Antibody design against bacterial aspartate 1-decarboxylase: a walk through the trials

The target is aspartate 1-decarboxylase from bacteria, and its sequence is: MTISMLQSKIHRATVTDANLNYVGSITIDEELIKKAGMLEFQKVDILDINNGERFSTYIIKGKKGEICLNGAAARKVCIGDLVIIVSYAQMSTDEALNFKPKIVHVNSKNEALE
The starting antibody Fv, numbered sequentially along each chain, is: VH: QVQLVQSGAEVKKPGASVKVSCKASGYTITLYPIHWVRQAPGQGLEYMGWIDPKKDLTNYAQKFQGRVTMTRDTSISTVYMEVRRLRSDDTAVYYCATLTHLLDVWGQGTLVTVSS VL: DIVMTQSPSSLSASVGDRVTITCRASQNINSELHWYQHEPGKAPKLLIYAADSLAGGVTSRFSGSGSGTDFTLTISTLQPEDFATYYCLQTWSQPYTFGGGTKVDIK

Predicted starting complex, target first:
Amino acid sequence: MTISMLQSKIHRATVTDANLNYVGSITIDEELIKKAGMLEFQKVDILDINNGERFSTYIIKGKKGEICLNGAAARKVCIGDLVIIVSYAQMSTDEALNFKPKIVHVNSKNEALE
Amino acid sequence: QVQLVQSGAEVKKPGASVKVSCKASGYTITLYPIHWVRQAPGQGLEYMGWIDPKKDLTNYAQKFQGRVTMTRDTSISTVYMEVRRLRSDDTAVYYCATLTHLLDVWGQGTLVTVSS
Amino acid sequence: DIVMTQSPSSLSASVGDRVTITCRASQNINSELHWYQHEPGKAPKLLIYAADSLAGGVTSRFSGSGSGTDFTLTISTLQPEDFATYYCLQTWSQPYTFGGGTKVDIK
Repeated sequence: MTISMLQSKIHRATVTDANLNYVGSITIDEELIKKAGMLEFQKVDILDINNGERFSTYIIKGKKGEICLNGAAARKVCIGDLVIIVSYAQMSTDEALNFKPKIVHVNSKNEALE
Repeated sequence: QVQLVQSGAEVKKPGASVKVSCKASGYTITLYPIHWVRQAPGQGLEYMGWIDPKKDLTNYAQKFQGRVTMTRDTSISTVYMEVRRLRSDDTAVYYCATLTHLLDVWGQGTLVTVSS
Repeated sequence: DIVMTQSPSSLSASVGDRVTITCRASQNINSELHWYQHEPGKAPKLLIYAADSLAGGVTSRFSGSGSGTDFTLTISTLQPEDFATYYCLQTWSQPYTFGGGTKVDIK
């Protein structure tokens, strides 16, 4: 039996732009993608702390500090909003017992904290 | 040129209401929340709350909950802040602002004077 | 609500002086602390964001430091245009809250 487990998250990232006329996606600083163990085109959930919205989209690589919501996703956020970016993984219940999710905390410049 | 332009000064009696407008130009108003901040004479800046003009969502500081209403009309790029049941200690300059380093824009301020 | 305590409430200084203003949060706000300058008759202006980052177009005479609960704004060499009231603002938790302000006057 496989279950969906929290794989990783990027916590309290600041939305730096919102582009209404692009294909729906989230552009994320490439270094944050790497630190979170995420991949370009991976499905993620976005939780907007400021307005309570929760929605799904996929990742595209971005520049340093960039967190940009594109297309339909841009309608869900304001620039400057704090978001939580969450990925899930399917695994067996045996794998899940010892699995630890990767949590990346960032500052308001979207730089990873240690 | 990005700016927030507020409505003019107002004089009100205690118990009345005031509604201050804040019009955005040079950017799309739905991109940023609009925050409201006031300053009473001789006092510091006091945070009141915000409106998300895209979602028509609001959040008010506890002191203002129940007396303040923020609304928007995105067709004219404008948000409004209304204070009801005015008291003399509501005399202040009221500012709208984006309140972020991503866009640091403030309105010119609106003096509201409450006197009997 | 997070209480922001600013010190001093006022100070007198001469052009050329080094000025230090402090802000203390009632709880850990990480680096979600920003500094604003407010000249009478004008709207406030962002100087420092995220505790230590200089806002666009702001002179490097201004600097910020701190994290957690204790934060400092420093003006390295005070100029005539720096006589104003300075406010810290926390954006860690809603509602946002300002410090009480520090008025910097001409000695």
Every structure and outcome described here is computed, not measured: a likely but unverified prediction from a structural model.

1. Trial 1 makes two heavy-chain mutations together, L31A + Y32W, side by side in CDR-H1. The pair is strongly disfavored by the calculation, so the starting design stays as the baseline. In that baseline, heavy-chain Leu31 pairs backbone to backbone with the target's Ile79 through a hydrogen bond, and its side chain rests against the same residue. Heavy-chain Tyr32 also packs on Ile79. With Ala31 and Trp32 in place, the model no longer settles on a binding arrangement it trusts, so there are no new contacts to read. One possible reason is that alanine is too small to cover the greasy surface of Ile79 as leucine does, but the two mutations are not separated here.

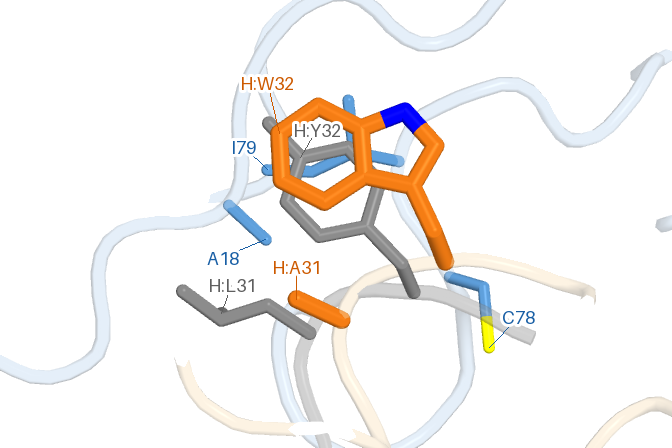
Heavy-chain L31A + Y32W near the target's Ala18, Cys78 and Ile79, with the old side chains in gray, the new ones in orange and the target's residues in blue. Throughout, dashed lines are the polar contacts of just the one model drawn; a bond that most other predictions lack is treated as absent in the text.

2. Trial 2 stays on the heavy chain with P33K + D52N, the first in CDR-H1 and the second in CDR-H2. The calculation is neutral on this pair, and the baseline does not change. Heavy-chain Pro33 sits against the target's Cys78. Lys33 keeps that contact and adds a salt bridge to the target's Asp81, a sensible match of opposite charges. Heavy-chain Asp52 only grazes the target's Asn51 and Cys78, and Asn52 does no more than touch Cys78. Elsewhere, light-chain Glu32 picks up a hydrogen bond to the target's Ser108. On paper this looks like a gain, and the contacts do not explain why the prediction stays level.

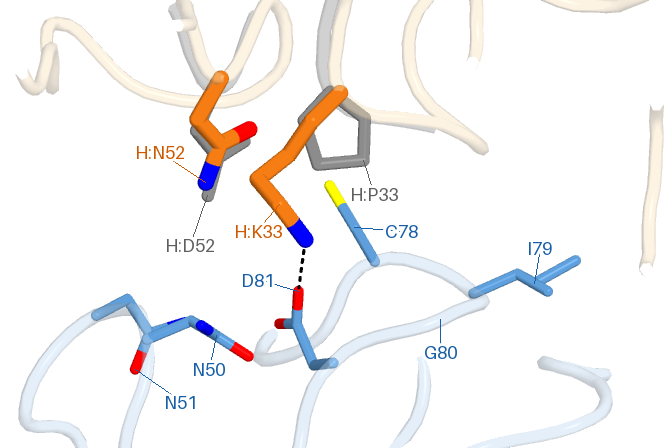
Heavy-chain P33K + D52N, drawn with the target's Asn50, Asn51, Cys78, Ile79, Gly80 and Asp81.

3. Trial 3 combines three mutations: heavy-chain T30V in CDR-H1, heavy-chain L102V in CDR-H3 and light-chain D52L in CDR-L2. Together they are strongly disfavored by the calculation, and the baseline stands. Before the change, heavy-chain Thr30 makes only slight contact with the target's Cys78. Heavy-chain Leu102 does more, packing on the target's Thr16 and Ile79, while light-chain Asp52 forms a salt bridge with the target's Lys109. Afterwards the model offers no reliable placement for any of the three. Replacing Asp52 with leucine removes a negative charge that faces a positive one, which may well hurt, but the trial cannot say how much each mutation contributes.

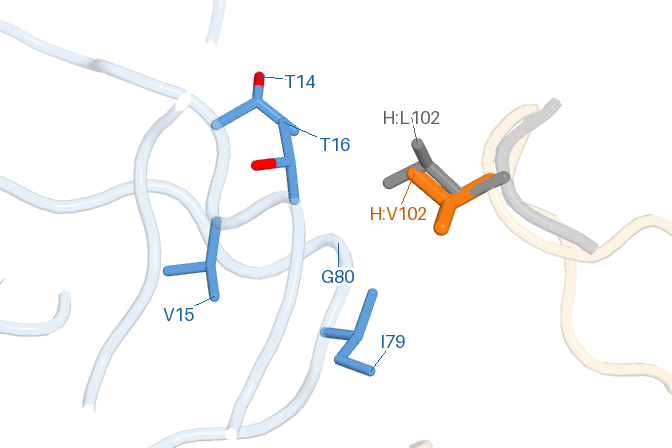
Heavy-chain L102V in CDR-H3, with the target's Thr14, Val15, Thr16, Ile79 and Gly80.

4. Trial 4 is a single light-chain mutation, T91P, in CDR-L3. It is strongly disfavored by the calculation, and the baseline is kept. Light-chain Thr91 has little to lose at the interface, since it merely brushes the target's Arg12. Even so, with Pro91 the model can no longer place the antibody with confidence. The contacts do not account for so large an effect. The useful point is that a residue can matter to the prediction without touching the target much.

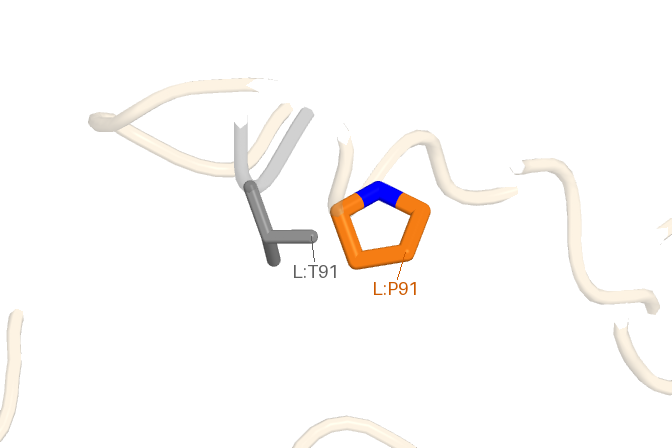
Light-chain T91P in CDR-L3, where no target residue lies close enough to be drawn.

5. Trial 5 returns to CDR-H1 with one heavy-chain mutation, P33R. This one is favored by the calculation, and the design carrying Arg33 becomes the new baseline. Where Pro33 only packs on the target's Cys78, Arg33 keeps that packing and reaches a salt bridge with the target's Asp81. Around it, heavy-chain Asp52 now packs on Cys78, and heavy-chain Lys54 packs on the target's Val77. In exchange, Lys54 gives up its hydrogen bond to the backbone of the target's Ala74, and heavy-chain Lys55 loses its packing on the target's Glu53. The likely reason for the gain is charge: proline has nothing to offer an aspartate, and arginine does. Lys33 made the same salt bridge in trial 2, but it arrived alongside D52N, so the two trials are not a clean comparison of lysine with arginine.

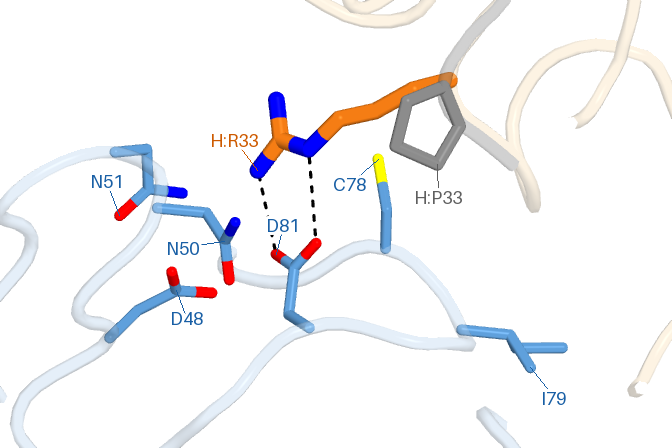
Heavy-chain P33R, shown with the target's Asp48, Asn50, Asn51, Cys78, Ile79 and Asp81.

6. Trial 6 changes two heavy-chain residues in CDR-H3, H101Y + D104N. The calculation favors the pair, and both mutations go into the new baseline. Neither His101 nor Asp104 had a steady contact with the target. Tyr101 now packs on the target's Ser108, and its side chain hydrogen-bonds to that residue's backbone. Asn104 still touches nothing on the target. Light-chain Gln94 gains packing on the target's Asn50, while heavy-chain Lys54 loses its packing on Val77. The contacts point towards Tyr101, whose large side chain has both an aromatic ring and a polar hydroxyl, but the two mutations came together and the credit remains shared.

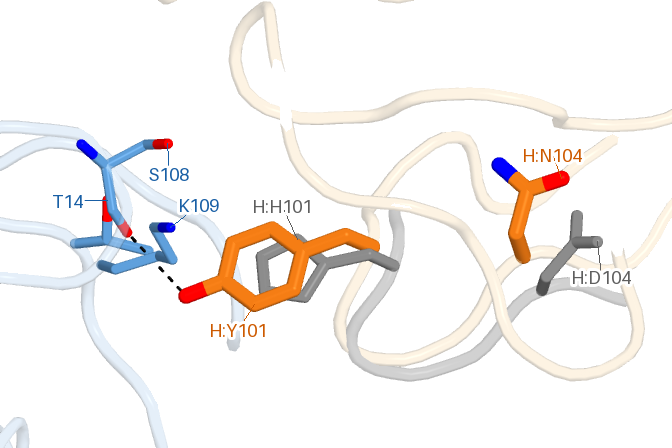
Heavy-chain H101Y + D104N, with the target's Thr14, Ser108 and Lys109.

7. Trial 7 pairs heavy-chain Y32W in CDR-H1 with light-chain Y96F in CDR-L3. It comes out disfavored by the calculation, and the baseline is unchanged. Trp32 still packs on the target's Ile79, just as Tyr32 does. Light-chain Tyr96 has only a faint contact with the target's Asn50, and Phe96 has none that lasts. Nearby, light-chain Gln94 loses its packing on Asn50 and its hydrogen bonds to both the side chain and the backbone of that residue, while heavy-chain Lys55 regains packing on Glu53. The weakened contact with Asn50 may contribute, but the model does not show which mutation is responsible.

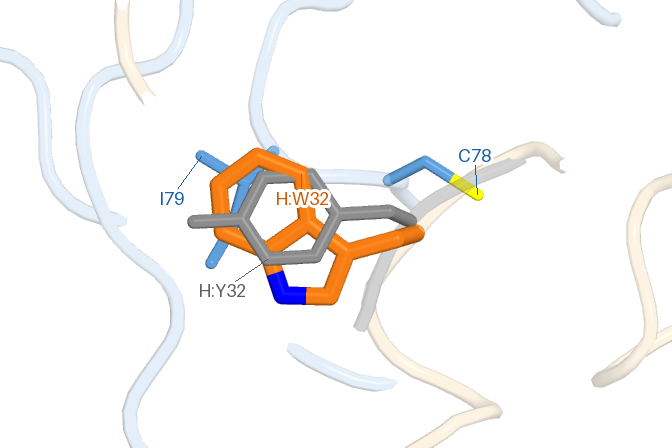
Heavy-chain Y32W, with the target's Cys78 and Ile79.

8. Trial 8 puts the original residue back at one heavy-chain position, R33P. Taken alone, this reversal is strongly disfavored by the calculation, and Arg33 stays in the baseline. Pro33 still packs on the target's Cys78, but the salt bridge with Asp81 is gone. Heavy-chain Asp52 also loses its packing on Cys78, and light-chain Gln94 loses its hydrogen bonds to Asn50. There are gains too: heavy-chain Lys54 recovers its hydrogen bond to the backbone of Ala74, Lys55 packs on Glu53, and light-chain Ala50 packs on Lys109. They do not make up the difference. As in trial 5, the simplest inference is that Asp81 wants a positive partner.

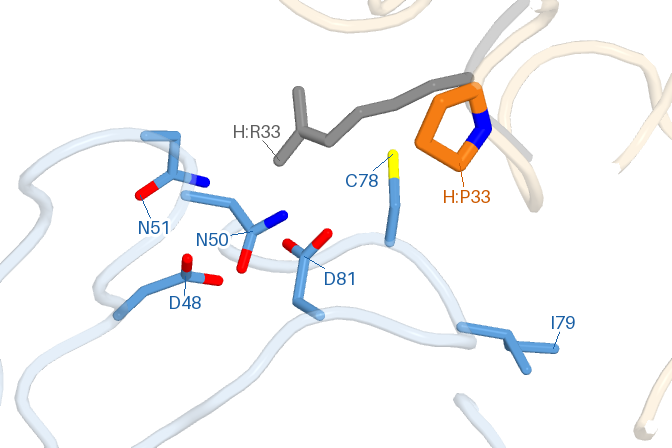
Heavy-chain R33P, with the target's Asp48, Asn50, Asn51, Cys78, Ile79 and Asp81.

9. Trial 9 brings together heavy-chain D52N in CDR-H2 and two light-chain mutations in CDR-L2, A50V + S53T. The set is favored by the calculation, and all three mutations enter the new baseline. On the light chain, Ala50 barely reaches the target's Ser108, whereas Val50 packs on the target's Asn107 and Lys109. Ser53 hydrogen-bonds to Lys109, and Thr53 keeps that bond while adding packing. On the heavy chain, Asp52 packs on Cys78, and Asn52 only skims Asn51 and Cys78. Heavy-chain Arg33 gains packing on Asn50, Lys54 regains its hydrogen bond to the backbone of Ala74, and Lys55 packs on Asn51. The costs are the salt bridge between light-chain Asp52 and Lys109, and Gln94's hydrogen bonds to Asn50. Perhaps the bulkier valine and threonine simply cover Lys109 better, though no single mutation can claim the result.

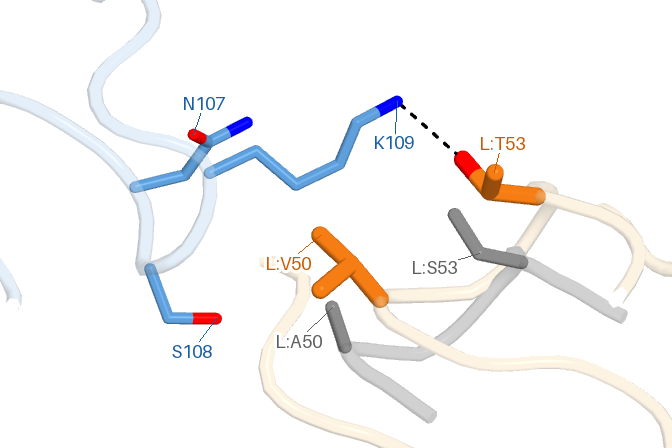
Light-chain A50V + S53T in CDR-L2, with the target's Asn107, Ser108 and Lys109.

10. Trial 10 tests one heavy-chain mutation in CDR-H1, Y32F. The calculation sees essentially no difference, and the baseline keeps its tyrosine. Both Tyr32 and Phe32 pack on the target's Ile79. Since the two differ only by a hydroxyl group, that group probably adds little here, and the aromatic ring seems to be enough.

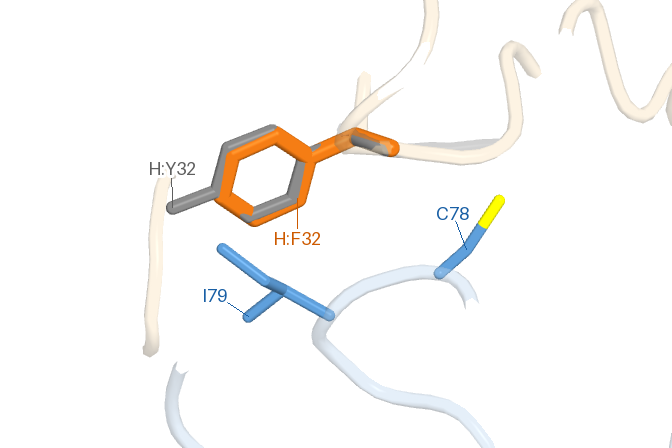
Heavy-chain Y32F, with the target's Cys78 and Ile79.

11. Trial 11 joins heavy-chain L31V in CDR-H1 to light-chain Y49E, a framework position beside CDR-L2. The combination is strongly disfavored by the calculation, so the baseline holds. Val31 keeps both the backbone hydrogen bond and the packing that Leu31 has with the target's Ile79. On the light chain, Tyr49 packs on Lys109, and Glu49 replaces that packing with a salt bridge. Opposite charges meet, yet the prediction falls sharply. The listed contacts do not explain the size of the drop, nor which mutation causes it.

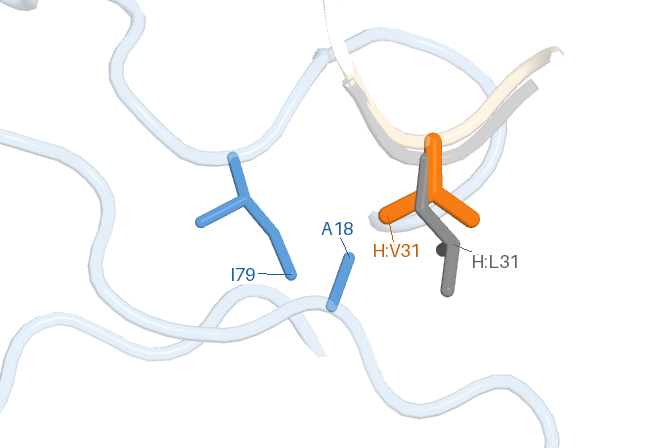
Heavy-chain L31V, with the target's Ala18 and Ile79.

12. Trial 12 revisits two positions, with heavy-chain Y101H in CDR-H3 and light-chain V50A in CDR-L2. The calculation disfavors the pair, and Tyr101 and Val50 remain in the baseline. Tyr101 packs on the target's Ser108 and Lys109 and hydrogen-bonds to the backbone of Ser108; His101 does little more than brush Ser108. Ala50 still packs on Lys109 but no longer on Asn107. The salt bridge from light-chain Asp52 to Lys109 returns, without rescuing the prediction. Both new side chains are smaller than the ones they replace, which fits the thinner contact, but their effects are not separated.

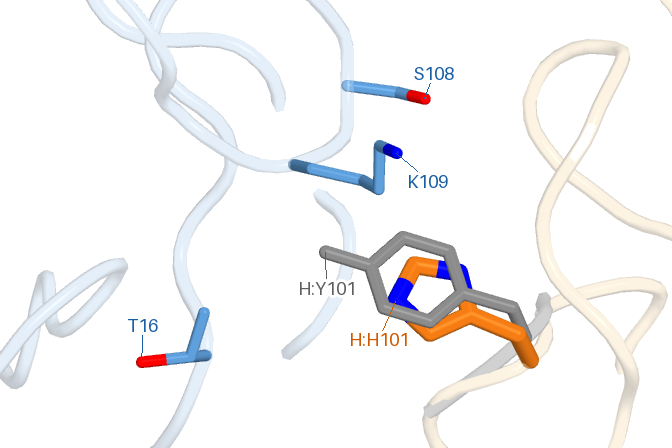
Heavy-chain Y101H, with the target's Thr16, Ser108 and Lys109.

13. Trial 13 places isoleucine at two sites, heavy-chain Y32I and light-chain V50I. Together they are strongly disfavored by the calculation, and the baseline carries on. Heavy-chain Tyr32 packs on the target's Ile79, but Ile32 only grazes Cys78. Light-chain Ile50 packs on Ser108 and Lys109, where Val50 had Asn107 and Lys109. The surroundings shift as well: heavy-chain Leu31 trades its packing on Ile79 for Ala18, Tyr27 packs on Ile79 and hydrogen-bonds to the target's Asp17, and Tyr101 loses its packing on Ser108 and Lys109. Losing the aromatic ring at position 32 is a plausible contributor, although V50I may share the blame.

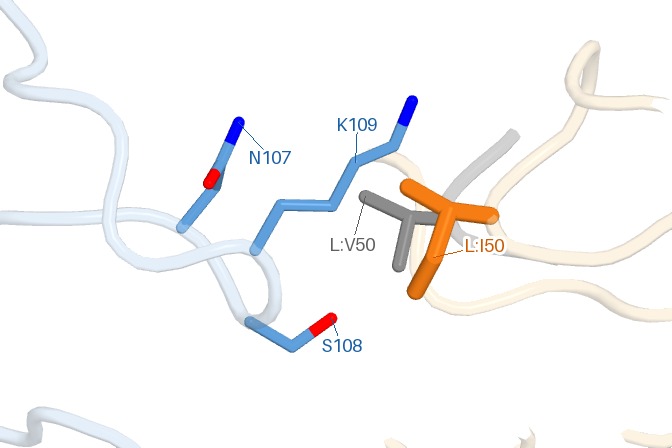
Light-chain V50I, with the target's Asn107, Ser108 and Lys109.

14. Trial 14 combines heavy-chain L31T in CDR-H1 with light-chain T53I in CDR-L2. This, too, is strongly disfavored by the calculation, and the baseline is untouched. Leu31 contributes its backbone hydrogen bond and its packing on the target's Ile79, while light-chain Thr53 both hydrogen-bonds to and packs on Lys109. With Thr31 and Ile53, the model finds no arrangement it can stand behind. Each swap puts the wrong polarity in place, a polar side chain facing Ile79 and a purely greasy one facing Lys109, and either could be at fault.

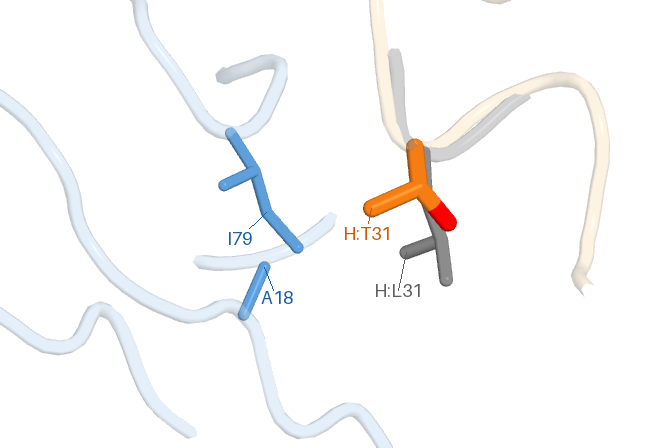
Heavy-chain L31T, with the variant laid onto the earlier design's pose beside the target's Ala18 and Ile79.

15. Trial 15 changes neighboring heavy-chain residues in CDR-H3, Y101W + L102V, together with light-chain T53S in CDR-L2. The calculation strongly disfavors the trio, and the baseline survives. Trp101 keeps the hydrogen bond to the backbone of the target's Ser108, but its packing moves from Ser108 and Lys109 to Thr16. Val102 still packs on Ile79 and loses Thr16, as might be expected of a shorter side chain. Ser53 retains both the hydrogen bond and the packing on Lys109, and light-chain Asp52 regains its salt bridge there. The heavy-chain changes look the more disruptive, but that is an inference from contacts, not a separated result.

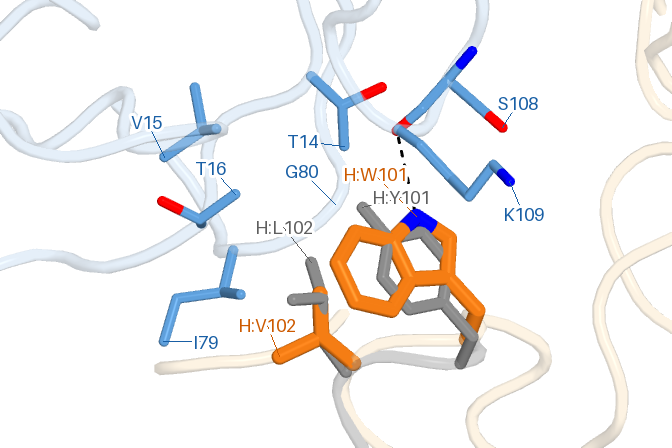
Heavy-chain Y101W + L102V, with the target's Thr14, Val15, Thr16, Ile79, Gly80, Ser108 and Lys109.

The best design overall is the baseline set in trial 9. It carries heavy-chain P33R + D52N + H101Y + D104N and light-chain A50V + S53T, and is strongly favored by the calculation over the starting antibody. Its sequence is: VH: QVQLVQSGAEVKKPGASVKVSCKASGYTITLYRIHWVRQAPGQGLEYMGWINPKKDLTNYAQKFQGRVTMTRDTSISTVYMEVRRLRSDDTAVYYCATLTYLLNVWGQGTLVTVSS VL: DIVMTQSPSSLSASVGDRVTITCRASQNINSELHWYQHEPGKAPKLLIYVADTLAGGVTSRFSGSGSGTDFTLTISTLQPEDFATYYCLQTWSQPYTFGGGTKVDIK

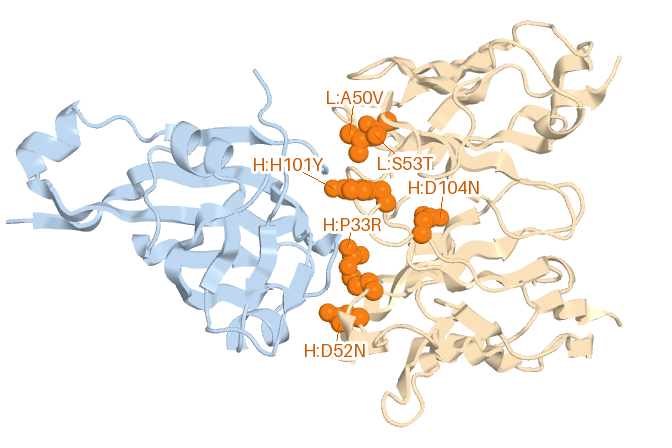
The whole final complex, with the target in pale blue, the antibody in pale orange and the side chains that differ from the start as orange spheres.

What does this target want from a binder? The predictions favor a greasy, aromatic patch from CDR-H1 over Ile79. Heavy-chain position 32 accepts tyrosine or phenylalanine equally, while tryptophan and isoleucine fare worse in combinations. Leucine at 31 is the safe choice, since every set that replaces it falls sharply, though never in isolation. The clearest lesson is at heavy-chain 33, where arginine beats proline in both directions, most likely by pairing with Asp81.

In CDR-H3, the predictions favor tyrosine at 101, against Ser108 and Lys109, and leucine at 102, against Thr16 and Ile79; the evidence for both comes from combined mutations. Around Lys109, they favor light-chain Tyr49, Val50 and Thr53, a mix of packing and hydrogen bonding, again with shared credit. A salt bridge to Lys109 is no guarantee of a better prediction, as it appears in disfavored designs and is absent from the best one.

Several contacts in the final model were never tested by mutation: heavy-chain Lys54 with Ala74, Val77 and Arg75, heavy-chain Lys55 with Glu53, light-chain Glu32 with Ser108, and light-chain Trp92 with Arg12. Keeping them is prudent rather than proven. Finally, the predictions speak against proline at light-chain 91, even though that residue hardly meets the target.